The target is a DUF4402 domain-containing protein from Bacteroidales.

Target sequence: MRKLFFTLTMLIFSQFCFGQMVQDQAVVPVSVTLNSILRLTVTSGGNIVFVFNTIAQYTTGIAATPRTTTTFQVSSSRTYKVTMATESATFIGLETGSILFTNDNVGYTTTAAGGGAVLDGALHGLGVTQEITPVLGAPAGGSHIYTVAWQVGQGVAPMKATTLAVQSLATDIYVNNIFLTLTPM

Starting minibinder sequence: MSRREKLREALRRIRRNRRANGETVGFGIFIMPGADPDDVEELPRLIEEIEEELEAEEEEEDEEEEEEES

The predicted pose of the binder on its target:
């Protein structure tokens, strides 16, 4: 049935083309539709895990490693922004429900490769909402690669000024969900 | 409820958010103070195991929904 419909449609169009020969050029309307292309994909580090099991870690924190790094990729046909947000204002203990692990115990740095742009490469304390890209946005392009290197409990501004050694946190698994949001400018 | 089951529920919630929006992607940060030395390798491995289980469940659920609609 679709093949028969196709055939009839072509026959009808050919007859309309012949009927215009006396007066005019045939005008073939060409339209180009440009849709926004916006894609954000986490390519590695989709779950970040920190385990504190030594006194040194409690007193100095845990620095970033390749295992505590999130990499994501952006393709955008327009200038864009990437915003990072936490689901909760604090981490929440899975076993205790404790809200005593504050977000600013977590720090991060961000770098870009392949044409992306970051607000800055400095250390930031994790808040509830933070900007990853510059105030005026990152330039359009394909396969812009971003790397977020995570660290915890180092007791240095802009992170919380104390290490875990003095925070009296109950043993638990403290969790927060992180959202990366891509918007066009 | 066991640690594994609590982790499973937390990861299920994170995966739901991860899949909810094409312009928004979610992931989890897990911090375990007061851990045994074995947890350094066991917790990440356990999280990966649970992620694989949840991915398999979601594929089965998607297939079942398609069959019911046909």

All structures and binding outcomes here are computed predictions, untested by experiment.

## Variant 1

In the binder, p.Met32Ile/p.Ile50Val changes strand residue Met32, which pairs with the target's Phe50 and Phe52 backbone and touches Ile173, and second-helix Ile50, which has no steady contact. Under these mutations, the interface is predicted to become weaker. Ile32 keeps those contacts and adds target Val51, but binder Phe30 and Ile31 lose some packing. Branching close to the backbone may disturb these neighbors.

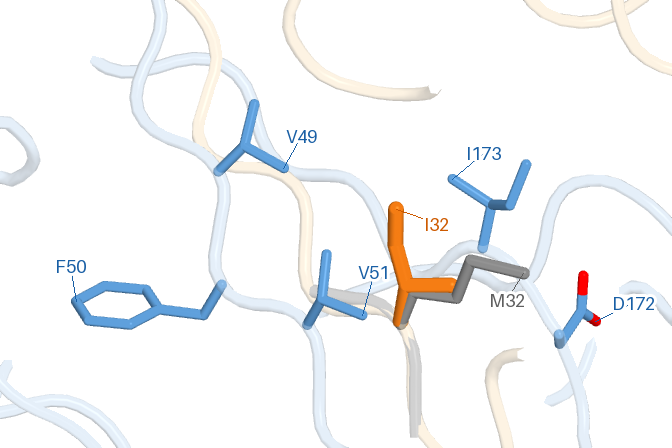
p.Met32Ile near target Val51 and Ile173, with the old side chain gray, the new one orange and target residues blue. Here and below, any dashes link polar atoms that lie close in one sampled model; a bond that most other predictions lack is treated as absent in the text.

## Variant 2

p.Ile31Val/p.Pro33Asn alters binder strand residues Ile31, nestled among target Phe50, Phe52, Phe91, Phe101 and Val152, and Pro33, against target Tyr58 and Tyr174. The pair is expected to leave the complex about as stable. Val31 loses Phe91 and Val152, while Asn33 adds hydrogen bonds to target Tyr58, Leu169, Ala170 and Asp172. Polar gains may offset lost packing.

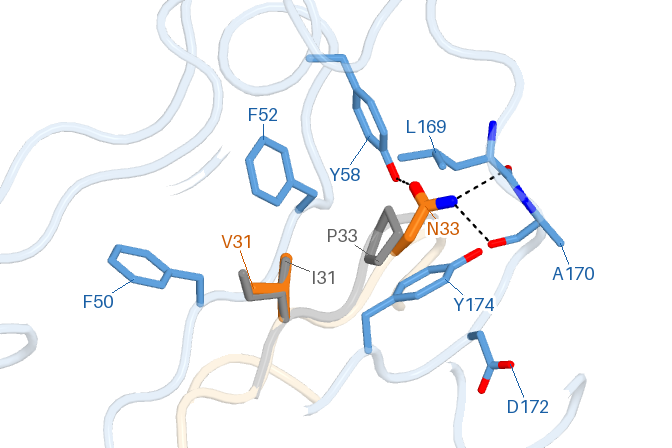
p.Ile31Val/p.Pro33Asn among target Phe50, Phe52, Tyr58 and Tyr174.

## Variant 3

p.Pro33Ala/p.Gly34Ser replaces the same proline and binder loop residue Gly34, whose backbone bonds to target Phe52 and Tyr58. If both are introduced, predicted binding stays about the same. Ser34 keeps its bonds. Ala33 loses the tyrosine packing but, having the amide hydrogen proline lacks, bonds to target Asp172, plausibly an even trade.

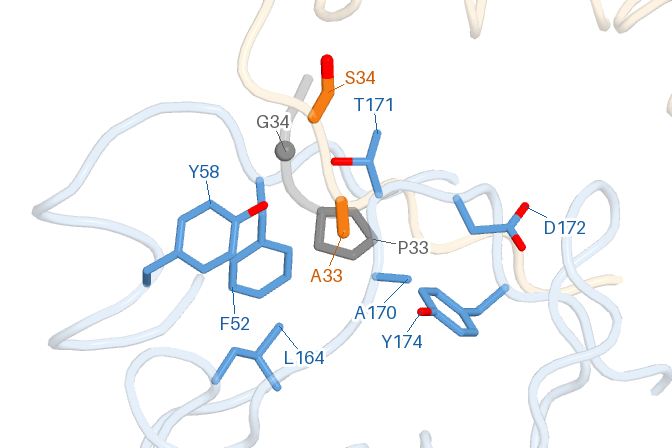
p.Pro33Ala/p.Gly34Ser near target Phe52, Tyr58 and Asp172.

## Variant 4

p.Thr24Ser/p.Ala35His changes binder strand residue Thr24, which touches target Phe179 and bonds to Thr181, and loop residue Ala35, backbone-paired with target Phe52. Against the baseline, this variant ranks far lower for predicted binding. The binder shifts, Ser24 bonds to target Asn177 instead of Thr181, and His35 only grazes target Asn53. Both ends of the strand may be less secure.

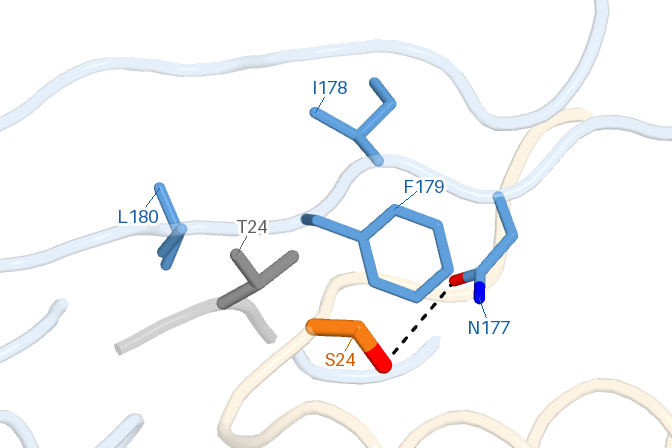
p.Thr24Ser near target Asn177 and Phe179, with the old binder laid onto the new pose.

## Variant 5

p.Met32Gln/p.Glu51Leu replaces binder Met32, beside target Ile173, and second-helix Glu51, hydrogen-bonded to target Asn47. The expected effect on affinity is severely detrimental. No reliable binding arrangement emerges. A polar amide on a hydrophobic patch could be responsible, as could losing the glutamate's bond.

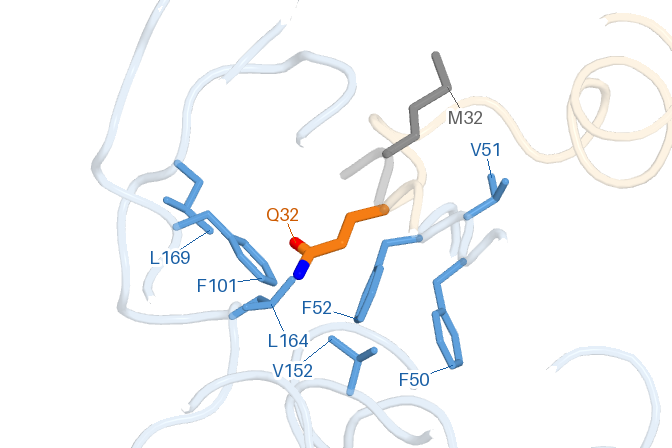
p.Met32Gln near target Phe50, Val51 and Phe52, overlaid on the baseline pose.

## Variant 6

p.Arg3His/p.Pro33Tyr changes binder Arg3, a first-helix residue that forms a salt bridge with target Glu95 and touches Ile173, and Pro33, beside the target tyrosines. With these mutations, the modelled interface becomes weaker. His3 only hydrogen-bonds and rests against Glu95, though binder Lys6 gains a salt bridge there. Tyr33 adds target Leu164, Leu169, Ala170 and Asp172, but binder Leu7 and Phe30 lose Ile173, which may outweigh those gains.

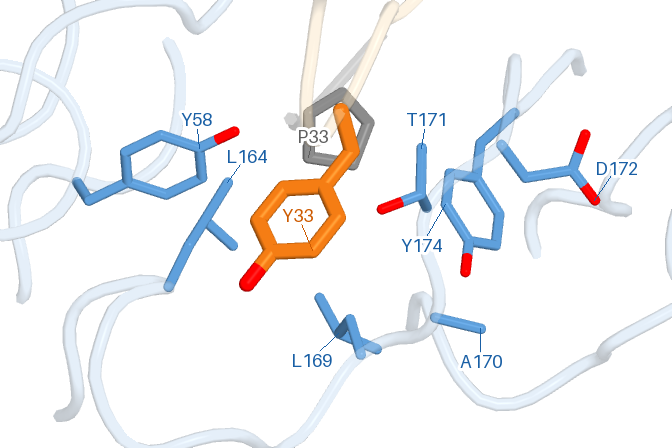
p.Pro33Tyr among target Tyr58, Leu164, Leu169 and Tyr174.

## Variant 7

p.Ile29Tyr/p.Pro33Glu replaces binder strand residue Ile29, seated against target Phe91, Trp150 and Ile178, and again Pro33. These changes are expected to weaken the complex greatly. The binder cannot be placed with confidence. Tyrosine may overfill the pocket, or glutamate may bring charge into a largely nonpolar site.

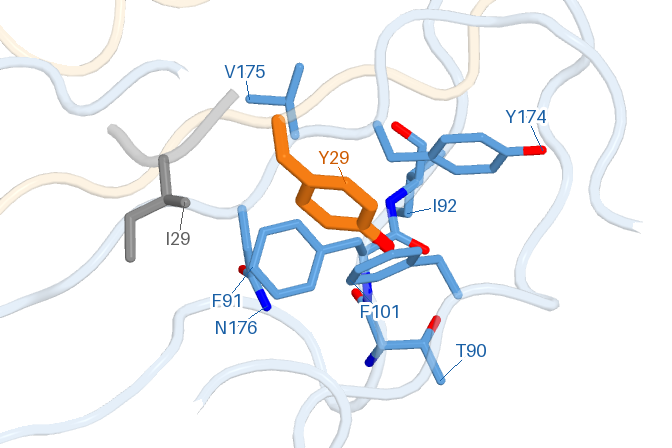
p.Ile29Tyr near target Phe91 and Phe101, overlaid on the baseline pose.

## Variant 8

p.Asn17Arg/p.Gly26Tyr enlarges binder Asn17, on the first helix against target Phe179, and strand residue Gly26, which brushes target Asn177, Ile178 and Phe179. If both are introduced, predicted binding weakens sharply. No dependable pose is found, perhaps because a ring cannot fit where glycine sits, although the arginine could also interfere.

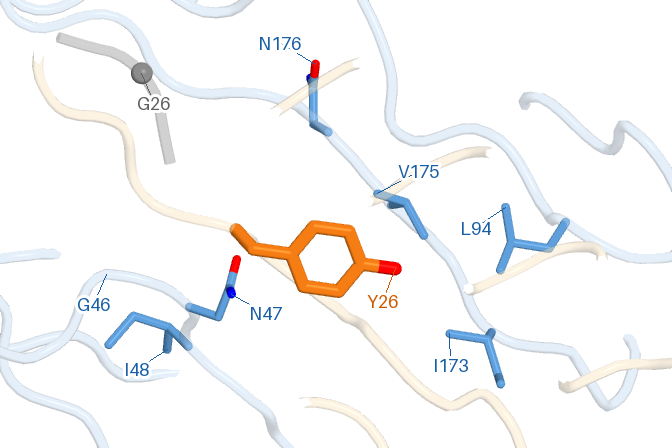
p.Gly26Tyr near target Gly46, Asn47 and Val175, overlaid on the baseline pose.

## Variant 9

p.Ile14His/p.Met32His changes binder Ile14, on the first helix against target Asn177, and Met32, against target Ile173. Compared with the baseline, the variant ranks far lower in modelled binding. Its placement is uncertain. As in variant 5, a polar residue at 32 may be unsuitable, but the partner mutation prevents a firm conclusion.

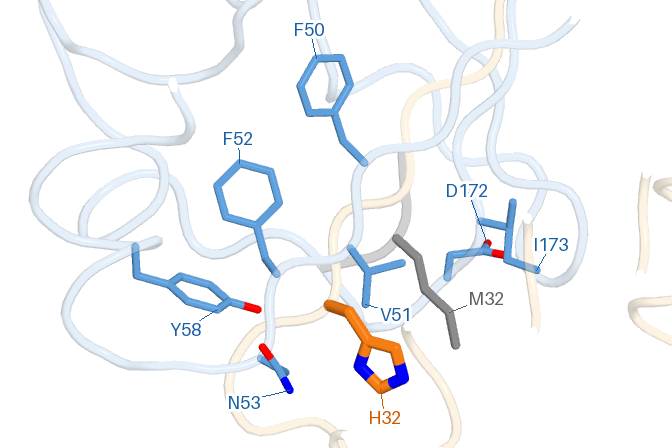
p.Met32His near target Val51 and Ile173, overlaid on the baseline pose.

## Variant 10

p.Arg3Glu/p.Arg18His removes two arginines from the binder's first helix: Arg3, paired with target Glu95, and Arg18, lightly touching target Gly46 and Asn47. The predicted effect on affinity is strongly detrimental. No trustworthy complex forms in the model. Repulsion between Glu3 and Glu95 is a plausible cause, though losing Arg18 may also matter.

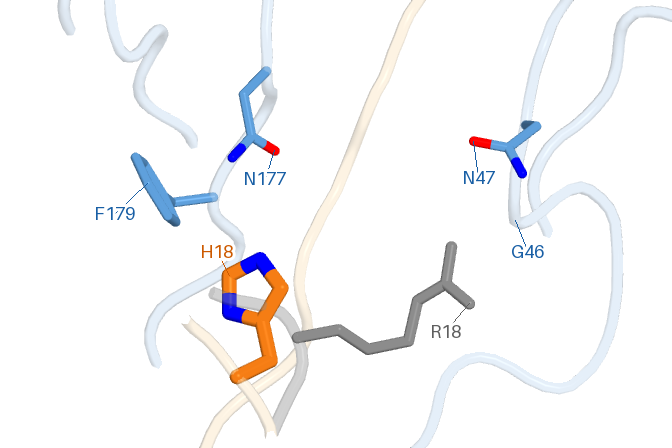
p.Arg18His near target Gly46 and Asn47, overlaid on the baseline pose.

## Variant 11

p.Phe27Leu/p.Ile29Trp alters binder strand residues Phe27, which contacts target Gly46, Thr70, Trp150, Ile178 and Leu180, and Ile29, in the adjoining pocket. Under this pair, the interface is predicted to weaken. The pose shifts, Leu27 makes only glancing contact, and Trp29 takes over binder Phe30's place at target Val49, Ile173 and Val175. Tryptophan may be too large for the pocket, pushing the strand out of register.

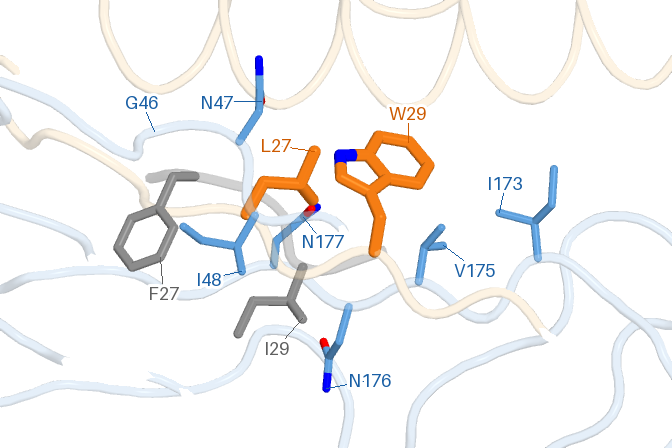
p.Phe27Leu/p.Ile29Trp near target Ile48, Ile173 and Val175.

## Variant 12

p.Ile14Glu/p.Phe27Ile revisits binder Ile14, against target Asn177, and Phe27, beside target Trp150. The combination is expected to weaken the complex substantially. Glu14 only skims the target, and Ile27 keeps Thr70 and Leu180 but loses packing with Gly46, Trp150 and Ile178. A charge at 14 or an ill-fitting shape at 27 could explain the loss.

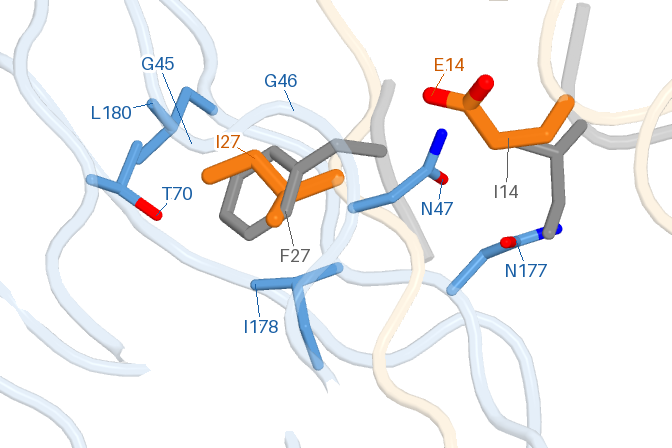
p.Ile14Glu/p.Phe27Ile near target Thr70, Asn177 and Leu180.

## Variant 13

p.Gly28Ser/p.Pro33Leu changes binder strand residues Gly28, whose backbone bonds to target Asn47 and Ile48, and Pro33, against target Tyr58 and Tyr174. If both are introduced, predicted binding improves, and this variant becomes the baseline. Ser28 keeps its bonds. Leu33 retains the tyrosines, reaches target Phe52 and Leu169, and pairs with the Asp172 backbone. Filling this nonpolar site while extending strand pairing probably helps, although Ser28 may contribute.

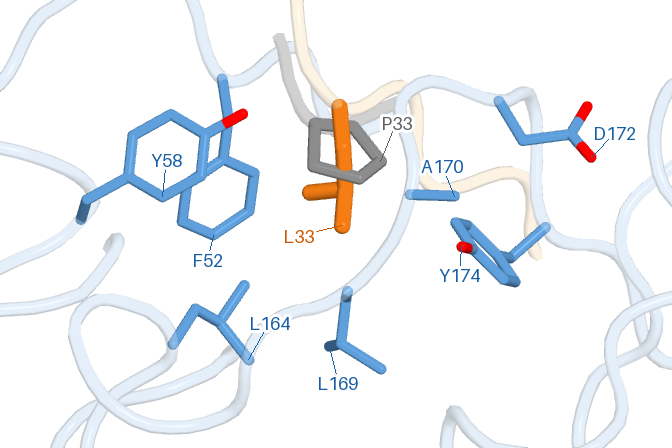
p.Pro33Leu among target Phe52, Tyr58, Leu169 and Tyr174.

## Variant 14

p.Arg18Phe/p.Glu51Ile replaces binder helix residues Arg18 and Glu51, both now only grazing target Asn47. Relative to the new baseline, the variant ranks far lower for computed binding. Phe18 meets target Phe179 and Ile51 rests on Asn47, but binder Val40 and Pro44 lose target Val51 and Val49. The second helix may sit less well, though the contacts hardly explain so large a drop.

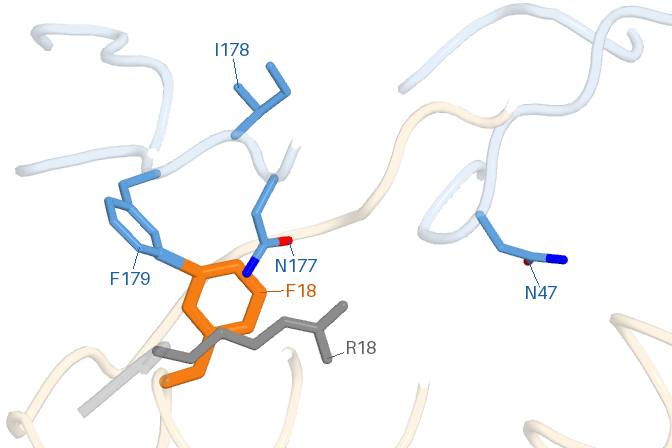
p.Arg18Phe near target Asn177 and Phe179.

## Variant 15

p.Ala10Ile/p.Glu23Arg changes binder Ala10, on the first helix just brushing target Leu94, and loop residue Glu23, backbone-paired with target Leu182. The expected effect on affinity is beneficial, and both mutations join the baseline. Ile10 reaches target Val175, Arg23 keeps its pairing and lies against target Leu38, and binder Gly22 gains a backbone bond to target Leu40. Added nonpolar contact at either site could account for the gain.

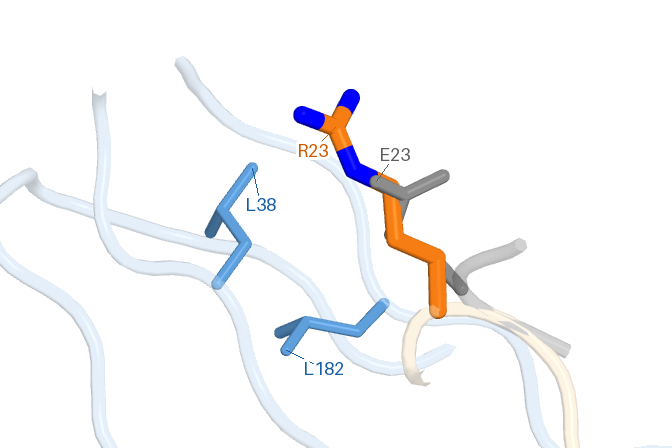
p.Glu23Arg beside target Leu38 and Leu182.

## Variant 16

p.Gly22Lys/p.Phe27Leu replaces binder Gly22, with its loop bond to target Leu40, and Phe27, in the pocket by target Trp150. Under these mutations, the predicted interface becomes stronger, and both are kept. Lys22 loses the bond. Leu27 gives up Thr70 and Leu180 but holds Gly46, Trp150 and Ile178, while binder Lys6 and Ile10 gain hydrogen bonds to target Leu94 and Asn177. The first helix may settle more favorably. Leucine's tolerance here suggests that Trp29 caused the trouble in variant 11.

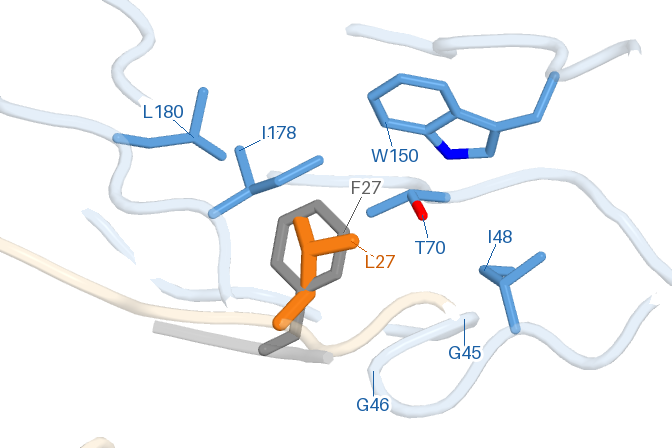
p.Phe27Leu among target Gly46, Trp150 and Ile178.

## What the target favors

The best design, variant 16, carries p.Ala10Ile/p.Gly22Lys/p.Glu23Arg/p.Phe27Leu/p.Gly28Ser/p.Pro33Leu. It is predicted to bind far better than the start, with a confidently modelled interface.

Final sequence: MSRREKLREILRRIRRNRRANKRTVGLSIFIMLGADPDDVEELPRLIEEIEEELEAEEEEEDEEEEEEES

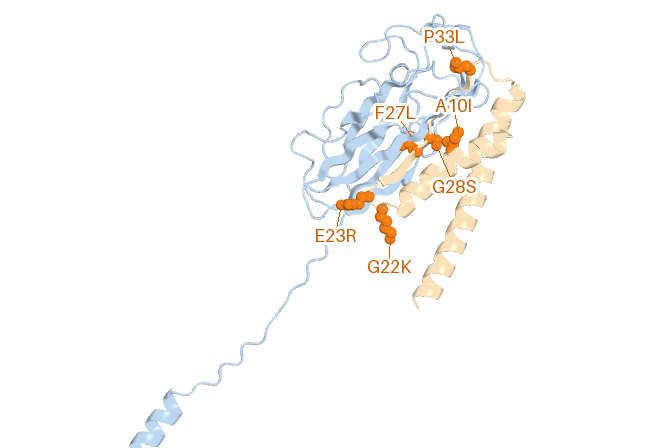
The final complex, with the target pale blue, the binder pale orange and side chains that differ from the start as orange spheres.

The predictions favor a binder strand that pairs with the target's backbone on both sides, along Ile48 to Phe52 and Asp172 to Leu182. Binder Val25, Leu27, Ile29, Ile31 and Leu33 fill the hydrophobic groove between them, where medium-sized aliphatic side chains suit well. On the strand's other face, nonpolar Phe30 and Met32 cover target Val49 and Ile173.

On the binder's first helix, the models favor positive charge at 3, 6 and 13, facing target Glu95 and Glu87, and hydrophobic residues at 7, 10 and 14. Arg18, Thr24 and Glu51 supply hydrogen bonds and seem worth keeping.

Because every variant pairs two mutations, the cautions are inferences. The predictions argue against bulky rings at binder positions 26 and 29, polar side chains at 14 and 32, and negative charge at 3 or 33.